# Fitting a nanobody to an arginine-rich helical patch on a DUF86 protein

The target here is a DUF86 domain-containing protein from Alphaproteobacteria, and the binder is a nanobody. The patch in question is awkward because it is chemically mixed: mostly helical, with arginines beside acids, and a tryptophan and several aliphatic side chains between them. A loop that pleases the charges can leave the greasy surface uncovered, and the reverse. Poses and rankings alike were computed from predicted structures, and nothing was measured.

Target sequence: MVRRSHRLRLLDMAAQMAAIEAAVAGRDADALRQDWLLRSAVERGVEVISEASRHLDPALTAAHPEVPWRRVADIGNWMRHAYEQVDPALILAVVTDHFPALAHAVSVMLAQTPED

Starting nanobody: QVQLVESGGGLVQAGGSLRLSCAASRRTSGILEMAWFRQAPGKEREFVAKIEWYDGRTTYGDSVKGRFTISRDKGKNTVYLQMDSLKPEDTAVYYCAALTTFVDGDRASYYDYWGQGTQVTVSS

Numbering runs straight along each chain. On the target, R70, R71, D74, W78, L90, V94 and H98 will come up often. The starting design had no docked pose that the prediction could settle on, so its contacts can't be listed with any trust. Each mutant below is compared with the parent sequence, meaning the best design so far.

## Loop tips and the acids of CDR2 and CDR3

The thing to know about S29N/L32M/Y54W is that it was predicted to weaken the interaction with the target. Two edits were in CDR1 and one in CDR2. Neither version docked reliably, so the contacts offer no explanation. The parent sequence stayed as it was.

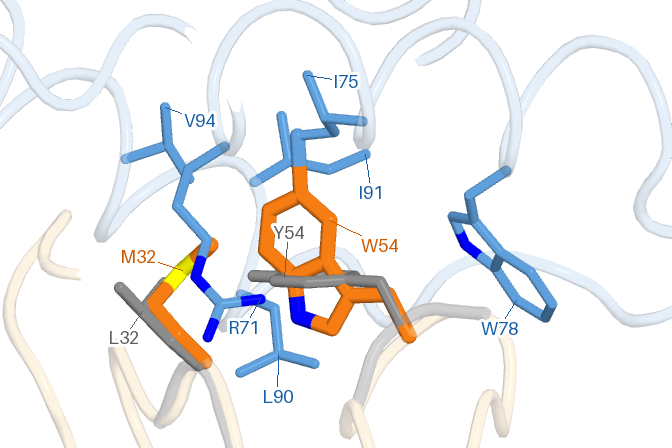
Y54W and L32M near target residues R71, I75, W78, L90, I91 and V94, with old side chains gray, new ones orange and the target blue; the old binder is laid onto the new pose. Each close-up shows one of several predicted models, with close polar atoms joined by dashes; the description keeps to bonds found in a majority of the models.

For binding to the target, E52T/D104Y was harmful, according to the prediction. Each edit swapped an acid for a neutral side chain, in CDR2 and CDR3 respectively. On a patch with paired arginines, losing negative charge is a plausible cost, but there was no reliable pose to confirm it. The parent sequence was kept.

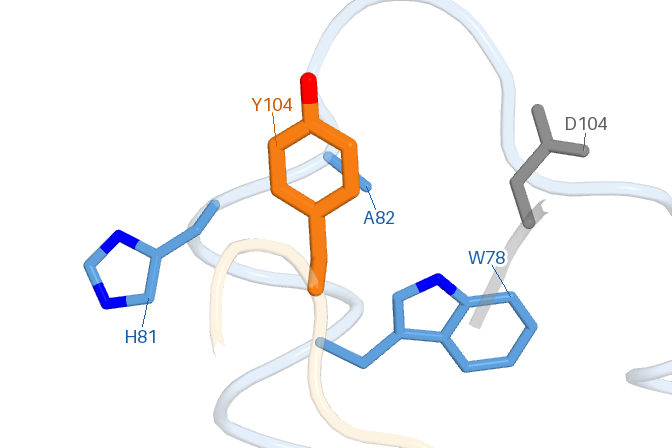
D104Y near target residues W78, H81 and A82, with the old binder laid onto the new pose.

If E52I/D55Y is made, the binder is expected to bind the target worse. Again two acids went, this time both from CDR2, replaced by an aliphatic and an aromatic residue. The same charge argument could apply, with the same lack of a trustworthy pose behind it. The parent sequence did not change.

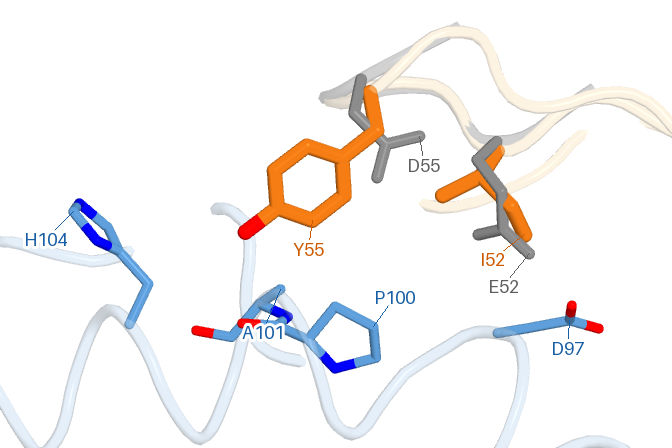
D55Y and E52I near target residues D97, P100, A101 and H104, with the old binder laid onto the new pose.

The S29P/Y54F/G105L change seems to hurt, going by the predicted ranking. Proline stiffens a backbone and leucine removes glycine's freedom, so loop shape may have suffered, but no dependable contacts exist on either side to test that. The starting design remained the parent sequence.

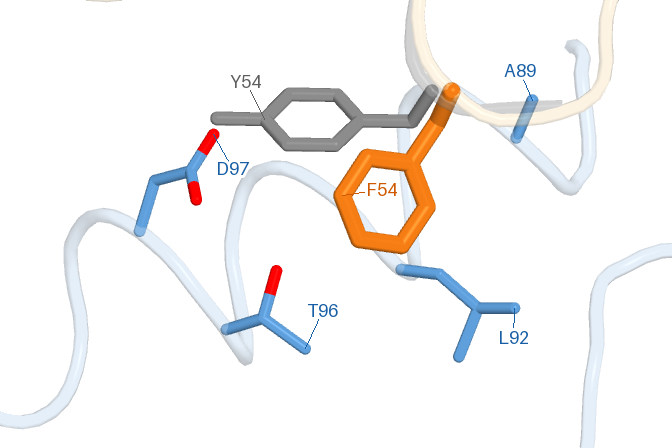
Y54F near target residues A89, L92, T96 and D97, with the old binder laid onto the new pose.

## Position 102 and its neighbors in CDR1 and CDR2

The thing to know about R57K/F102L is that it was predicted to weaken the interaction with the target. R57K kept the positive charge in CDR2, while F102L traded an aromatic for a smaller aliphatic in CDR3. With no settled pose before or after, the contacts can't say which edit mattered. The parent sequence carried on unchanged.

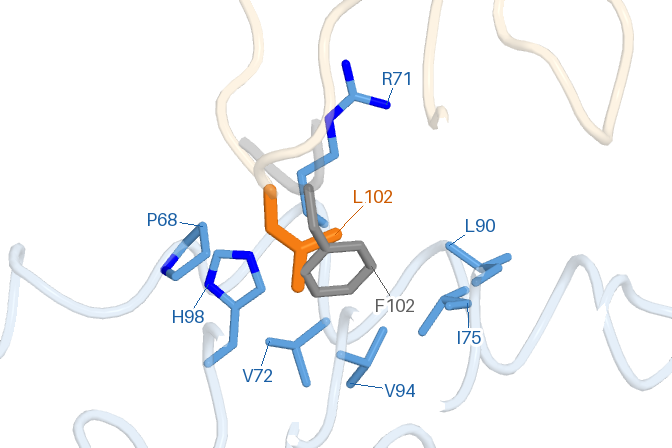
F102L near target residues P68, R71, V72, I75, L90, V94 and H98.

For binding to the target, E33D/F102L was beneficial, by prediction, and a confident pose appeared with it. In CDR1, D33 formed a salt bridge with the target's R71. L102 nestled against R71, I75, V94 and H98, and its backbone hydrogen-bonded to H98. A leucine suits that largely greasy pocket, though F102L had ranked worse alongside R57K, so neither edit earns the credit alone. Both D33 and L102 went into the parent sequence.

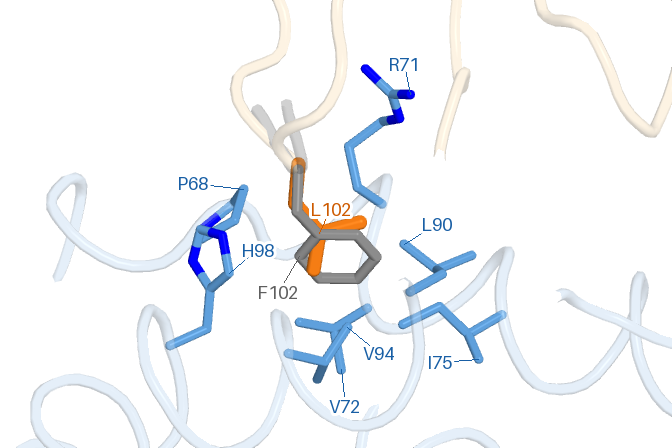
F102L near target residues P68, R71, V72, I75, L90, V94 and H98.

If R57H/L102I is made, the binder is expected to bind the target far worse. In the parent sequence, R57 sat near the target's R70 but also made a salt bridge with D74, and L102 filled the pocket just described. The mutant lost its confident pose. Isoleucine is as greasy as leucine, so side-chain shape may matter at 102, though the R57H edit clouds that reading. The parent sequence stood.

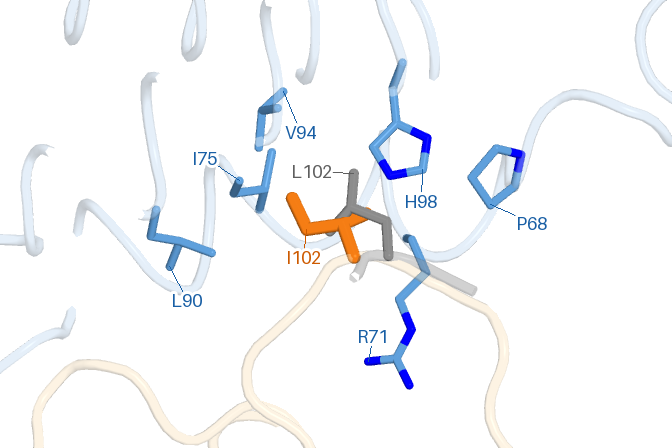
L102I near target residues P68, R71, I75, L90, V94 and H98.

The D33E/R57K/L102F change seems to hurt badly, again as a prediction. It undid both carried-forward edits and added R57K. The D33 salt bridge with R71, the R57 salt bridge with D74 and the L102 packing all disappeared along with the pose. Both charged edits kept their sign, so charge alone doesn't account for the loss. The parent sequence was retained.

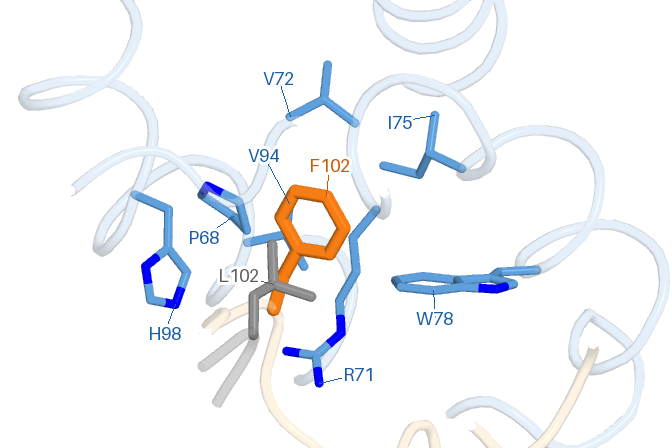
L102F near target residues P68, R71, V72, I75, W78, V94 and H98.

The thing to know about L32D/L102H is that it was predicted to weaken the interaction with the target severely. L32, in CDR1, had been resting against the target's W78, and L102 still occupied its pocket. Replacing two greasy side chains with polar ones probably cost hydrophobic packing at both places. No confident pose survived, and the parent sequence was untouched.

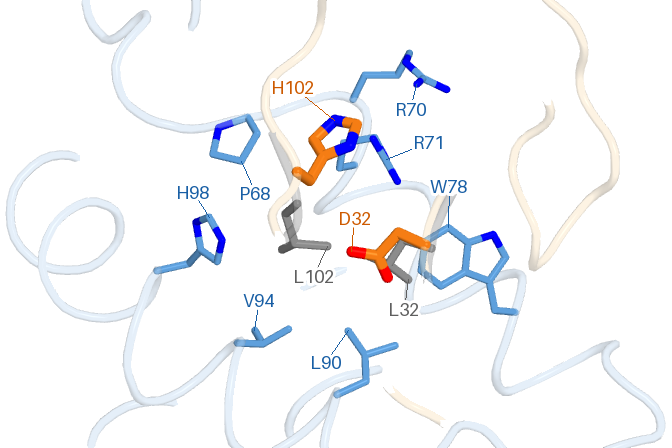
L102H and L32D near target residues P68, R70, R71, W78, L90, V94 and H98, with the variant laid onto the earlier design's pose.

## Position 30 and the middle of CDR3

For binding to the target, G30L/V103Y was beneficial, on the predicted ranking. G30 had offered only a backbone hydrogen bond to the target's D87, whereas L30 lay against D87, A89 and L90. V103 had a backbone hydrogen bond to R71, and Y103 instead stacked its bulk on H98. Larger side chains probably buried more surface, but the two edits were not separated. Both joined the parent sequence.

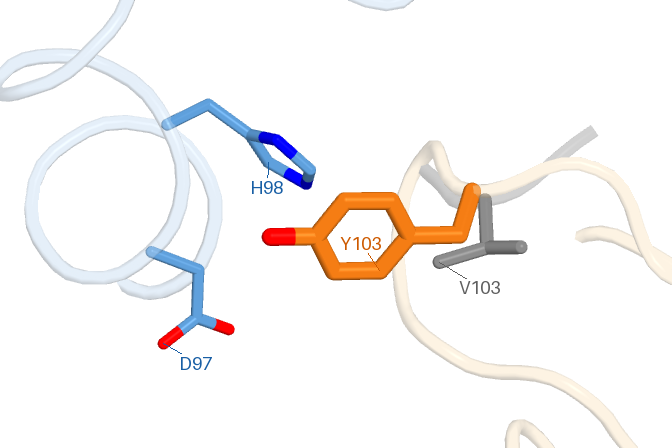
V103Y near target residues D97 and H98.

If L30G/D33E is made, the binder is expected to bind the target far worse. This reversed one edit from each of the two improvements. It gave up the L30 contacts with D87, A89 and L90 and the D33 salt bridge with R71, and the confident pose went too. Glycine has no side chain to pack, which may be part of the cost. The parent sequence kept L30 and D33.

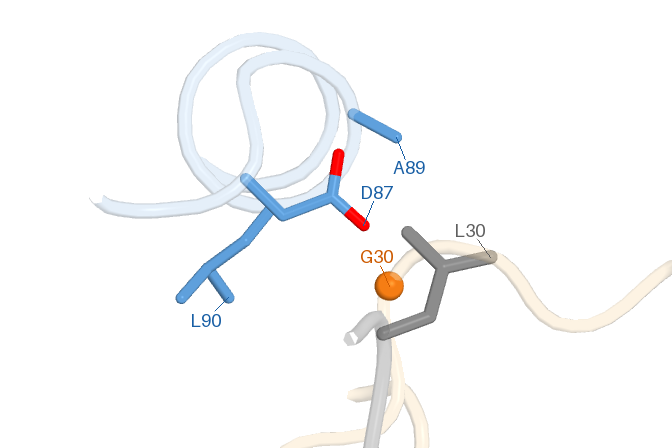
L30G near target residues D87, A89 and L90.

The D55N/T101L/L102K change seems to hurt a great deal, as predicted. D55 had sat uncomfortably near the target's D74, another acid, and T101 only grazed R71, D97 and H98. L102 was the well-buried one, against R71, W78, V94 and H98. Lysine there would bring positive charge up to R71, a likely penalty. The pose was lost and the parent sequence stayed.

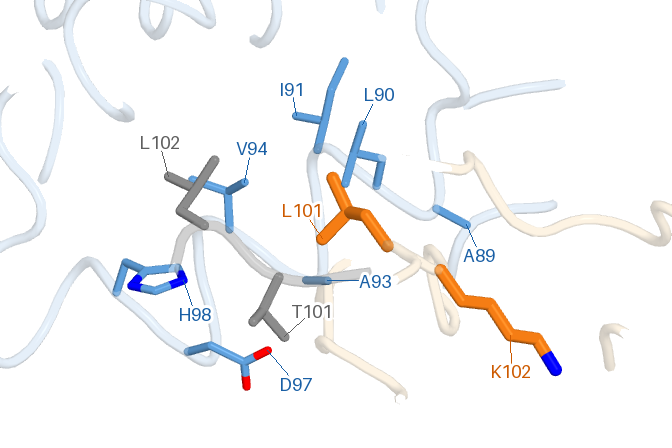
L102K and T101L near target residues A89, L90, I91, A93, V94, D97 and H98, with the variant laid onto the earlier design's pose.

The thing to know about R57T/L99I/Y103D is that it was predicted to weaken the interaction with the target greatly. R57 was close to R70, L99 had a faint contact with R71, and Y103 packed against H98. Aspartate is too small to replace tyrosine's ring, which may explain some of the loss. Without a confident pose, the three edits can't be ranked against each other. The parent sequence held.

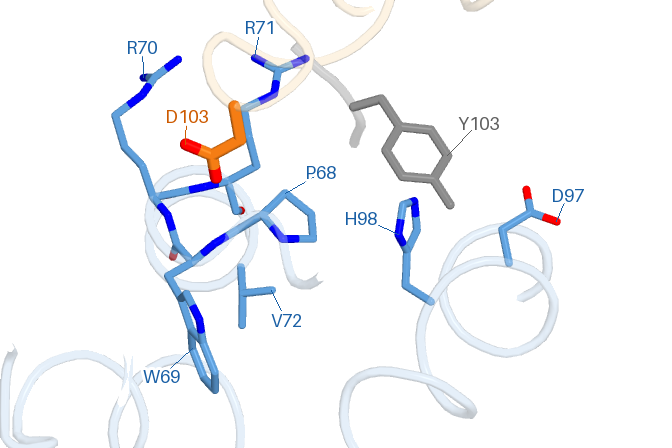
Y103D near target residues P68, W69, R70, R71, V72, D97 and H98, with the variant laid onto the earlier design's pose.

## CDR1, the tip of CDR2 and the end of CDR3

For binding to the target, L32M/Y54W/D106V was beneficial, by prediction. M32 kept L32's contacts with W78 and L90 and added R71. W54 kept Y54's contact with W78 and reached E84. Position 106 had no steady contact either way. D104 gained a salt bridge with R71, while S29 lost its contacts with D87 and L102 lost W78. More aromatic surface on W78 may have helped, although L32M and Y54W had ranked worse together with S29N on the starting design. All three edits were carried forward.

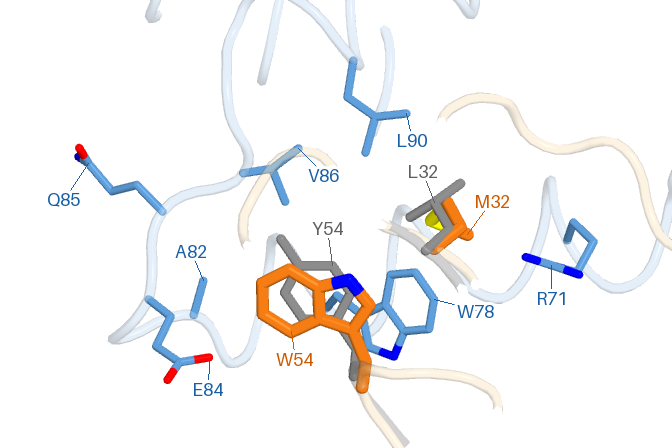
Y54W and L32M near target residues R71, W78, A82, E84, Q85, V86 and L90.

If T28N/S29N is made, the binder is expected to bind the target about equally well. N28 touched nothing steadily, just like T28. N29 did gain a side-chain hydrogen bond to the backbone of Q85 and packed on D87, where S29 had made only glancing contacts. That polar gain may have been offset elsewhere, but the contacts don't show how. The parent sequence kept T28 and S29.

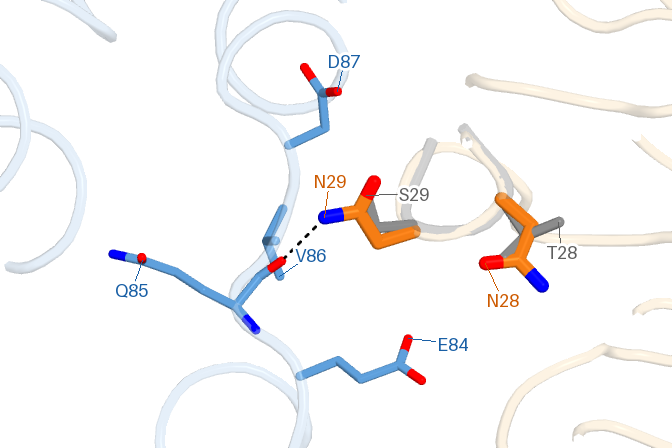
S29N and T28N near target residues E84, Q85, V86 and D87.

The R57M/T101R/D104Q change seems to hurt severely, in the predicted ranking. D104 had held salt bridges with the target's R70 and R71, and R57 packed along R70. T101 made light contacts only. Neutral glutamine can't form a salt bridge, so losing D104 is a reasonable suspect among the three. The confident pose vanished, and the parent sequence was kept.

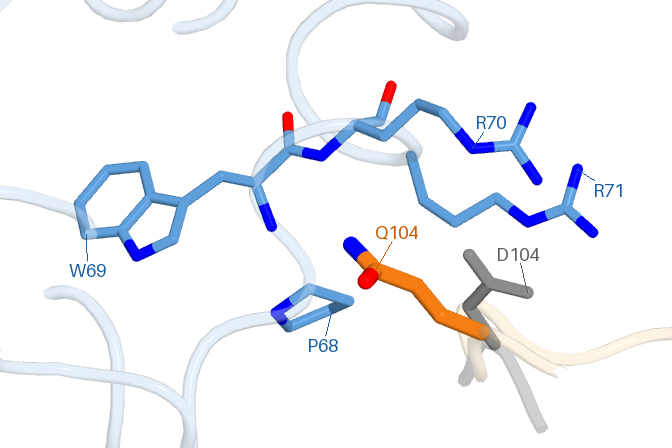
D104Q near target residues P68, W69, R70 and R71.

The thing to know about T28N/S29N/I31S is that it was predicted to strengthen the interaction with the target. N29 again hydrogen-bonded to the backbone of Q85, and now also paired backbone to backbone with D87. S31 merely brushed W78, where I31 had made no steady contact. Elsewhere, E52 gained a salt bridge with R71, T101 packed on D97, and L102 gained a backbone hydrogen bond to R71, while L30 let go of A89. Since T28N/S29N alone changed little, I31S made the difference in that company, though its own contacts don't explain why. All three edits entered the parent sequence.

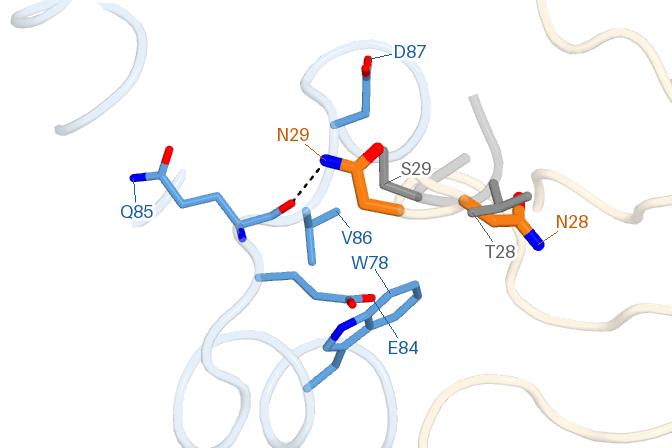
S29N and T28N near target residues W78, E84, Q85, V86 and D87.

That last mutant was the overall best, predicted to bind far better than the starting design and with a confident interface.

Final nanobody: QVQLVESGGGLVQAGGSLRLSCAASRRNNLSMDMAWFRQAPGKEREFVAKIEWWDGRTTYGDSVKGRFTISRDKGKNTVYLQMDSLKPEDTAVYYCAALTTLYDGVRASYYDYWGQGTQVTVSS

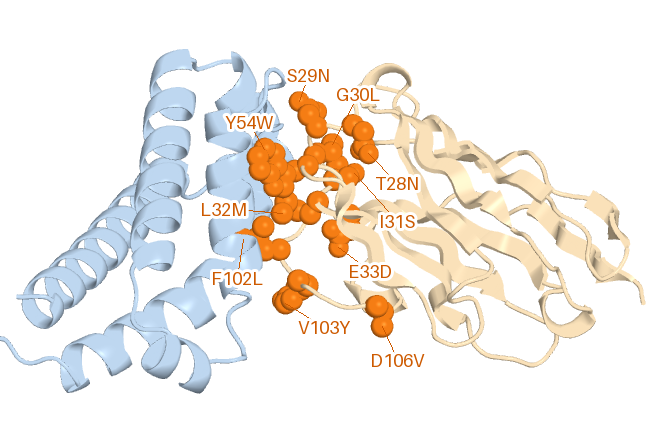
The whole final complex, with the target pale blue, the binder pale orange, and the side chains that differ from the start shown as orange spheres.

## What this target wants from a binder

The predictions favor a greasy center ringed by well-placed acids. Position 102 carries much of that center and did best as leucine, in the pocket formed by R71, V72, I75, V94 and H98. Phenylalanine, isoleucine, histidine and lysine each lost there, always alongside other edits, and leucine itself needed the right company.

Around W78, the predictions favor a hydrophobic residue at 32 and a large aromatic at 54. M32 and W54 served in the final design, but both depended on context. L30 and Y103 add packing on D87 and H98, and mutants that removed either one fell far behind.

The arginines R70 and R71 call for acids: D33, E52 and D104 all form salt bridges in the final pose. Every mutant that replaced one of them with a neutral residue ranked lower, and so did those that lengthened D33 to glutamate, though never as single edits. R57 is best left alone for now, since lysine, histidine, threonine and methionine all came in losing combinations. At the rim, N29 suits the backbone of Q85 and D87, and serine at 31 has the cleanest support of any edit here.

What to avoid is extra positive charge facing R70 and R71, polar groups in the 102 pocket, and trading away the acids. D55 still sits near the target's D74, yet both of its replacements came in losing mutants, so that apparent clash isn't an obvious thing to fix.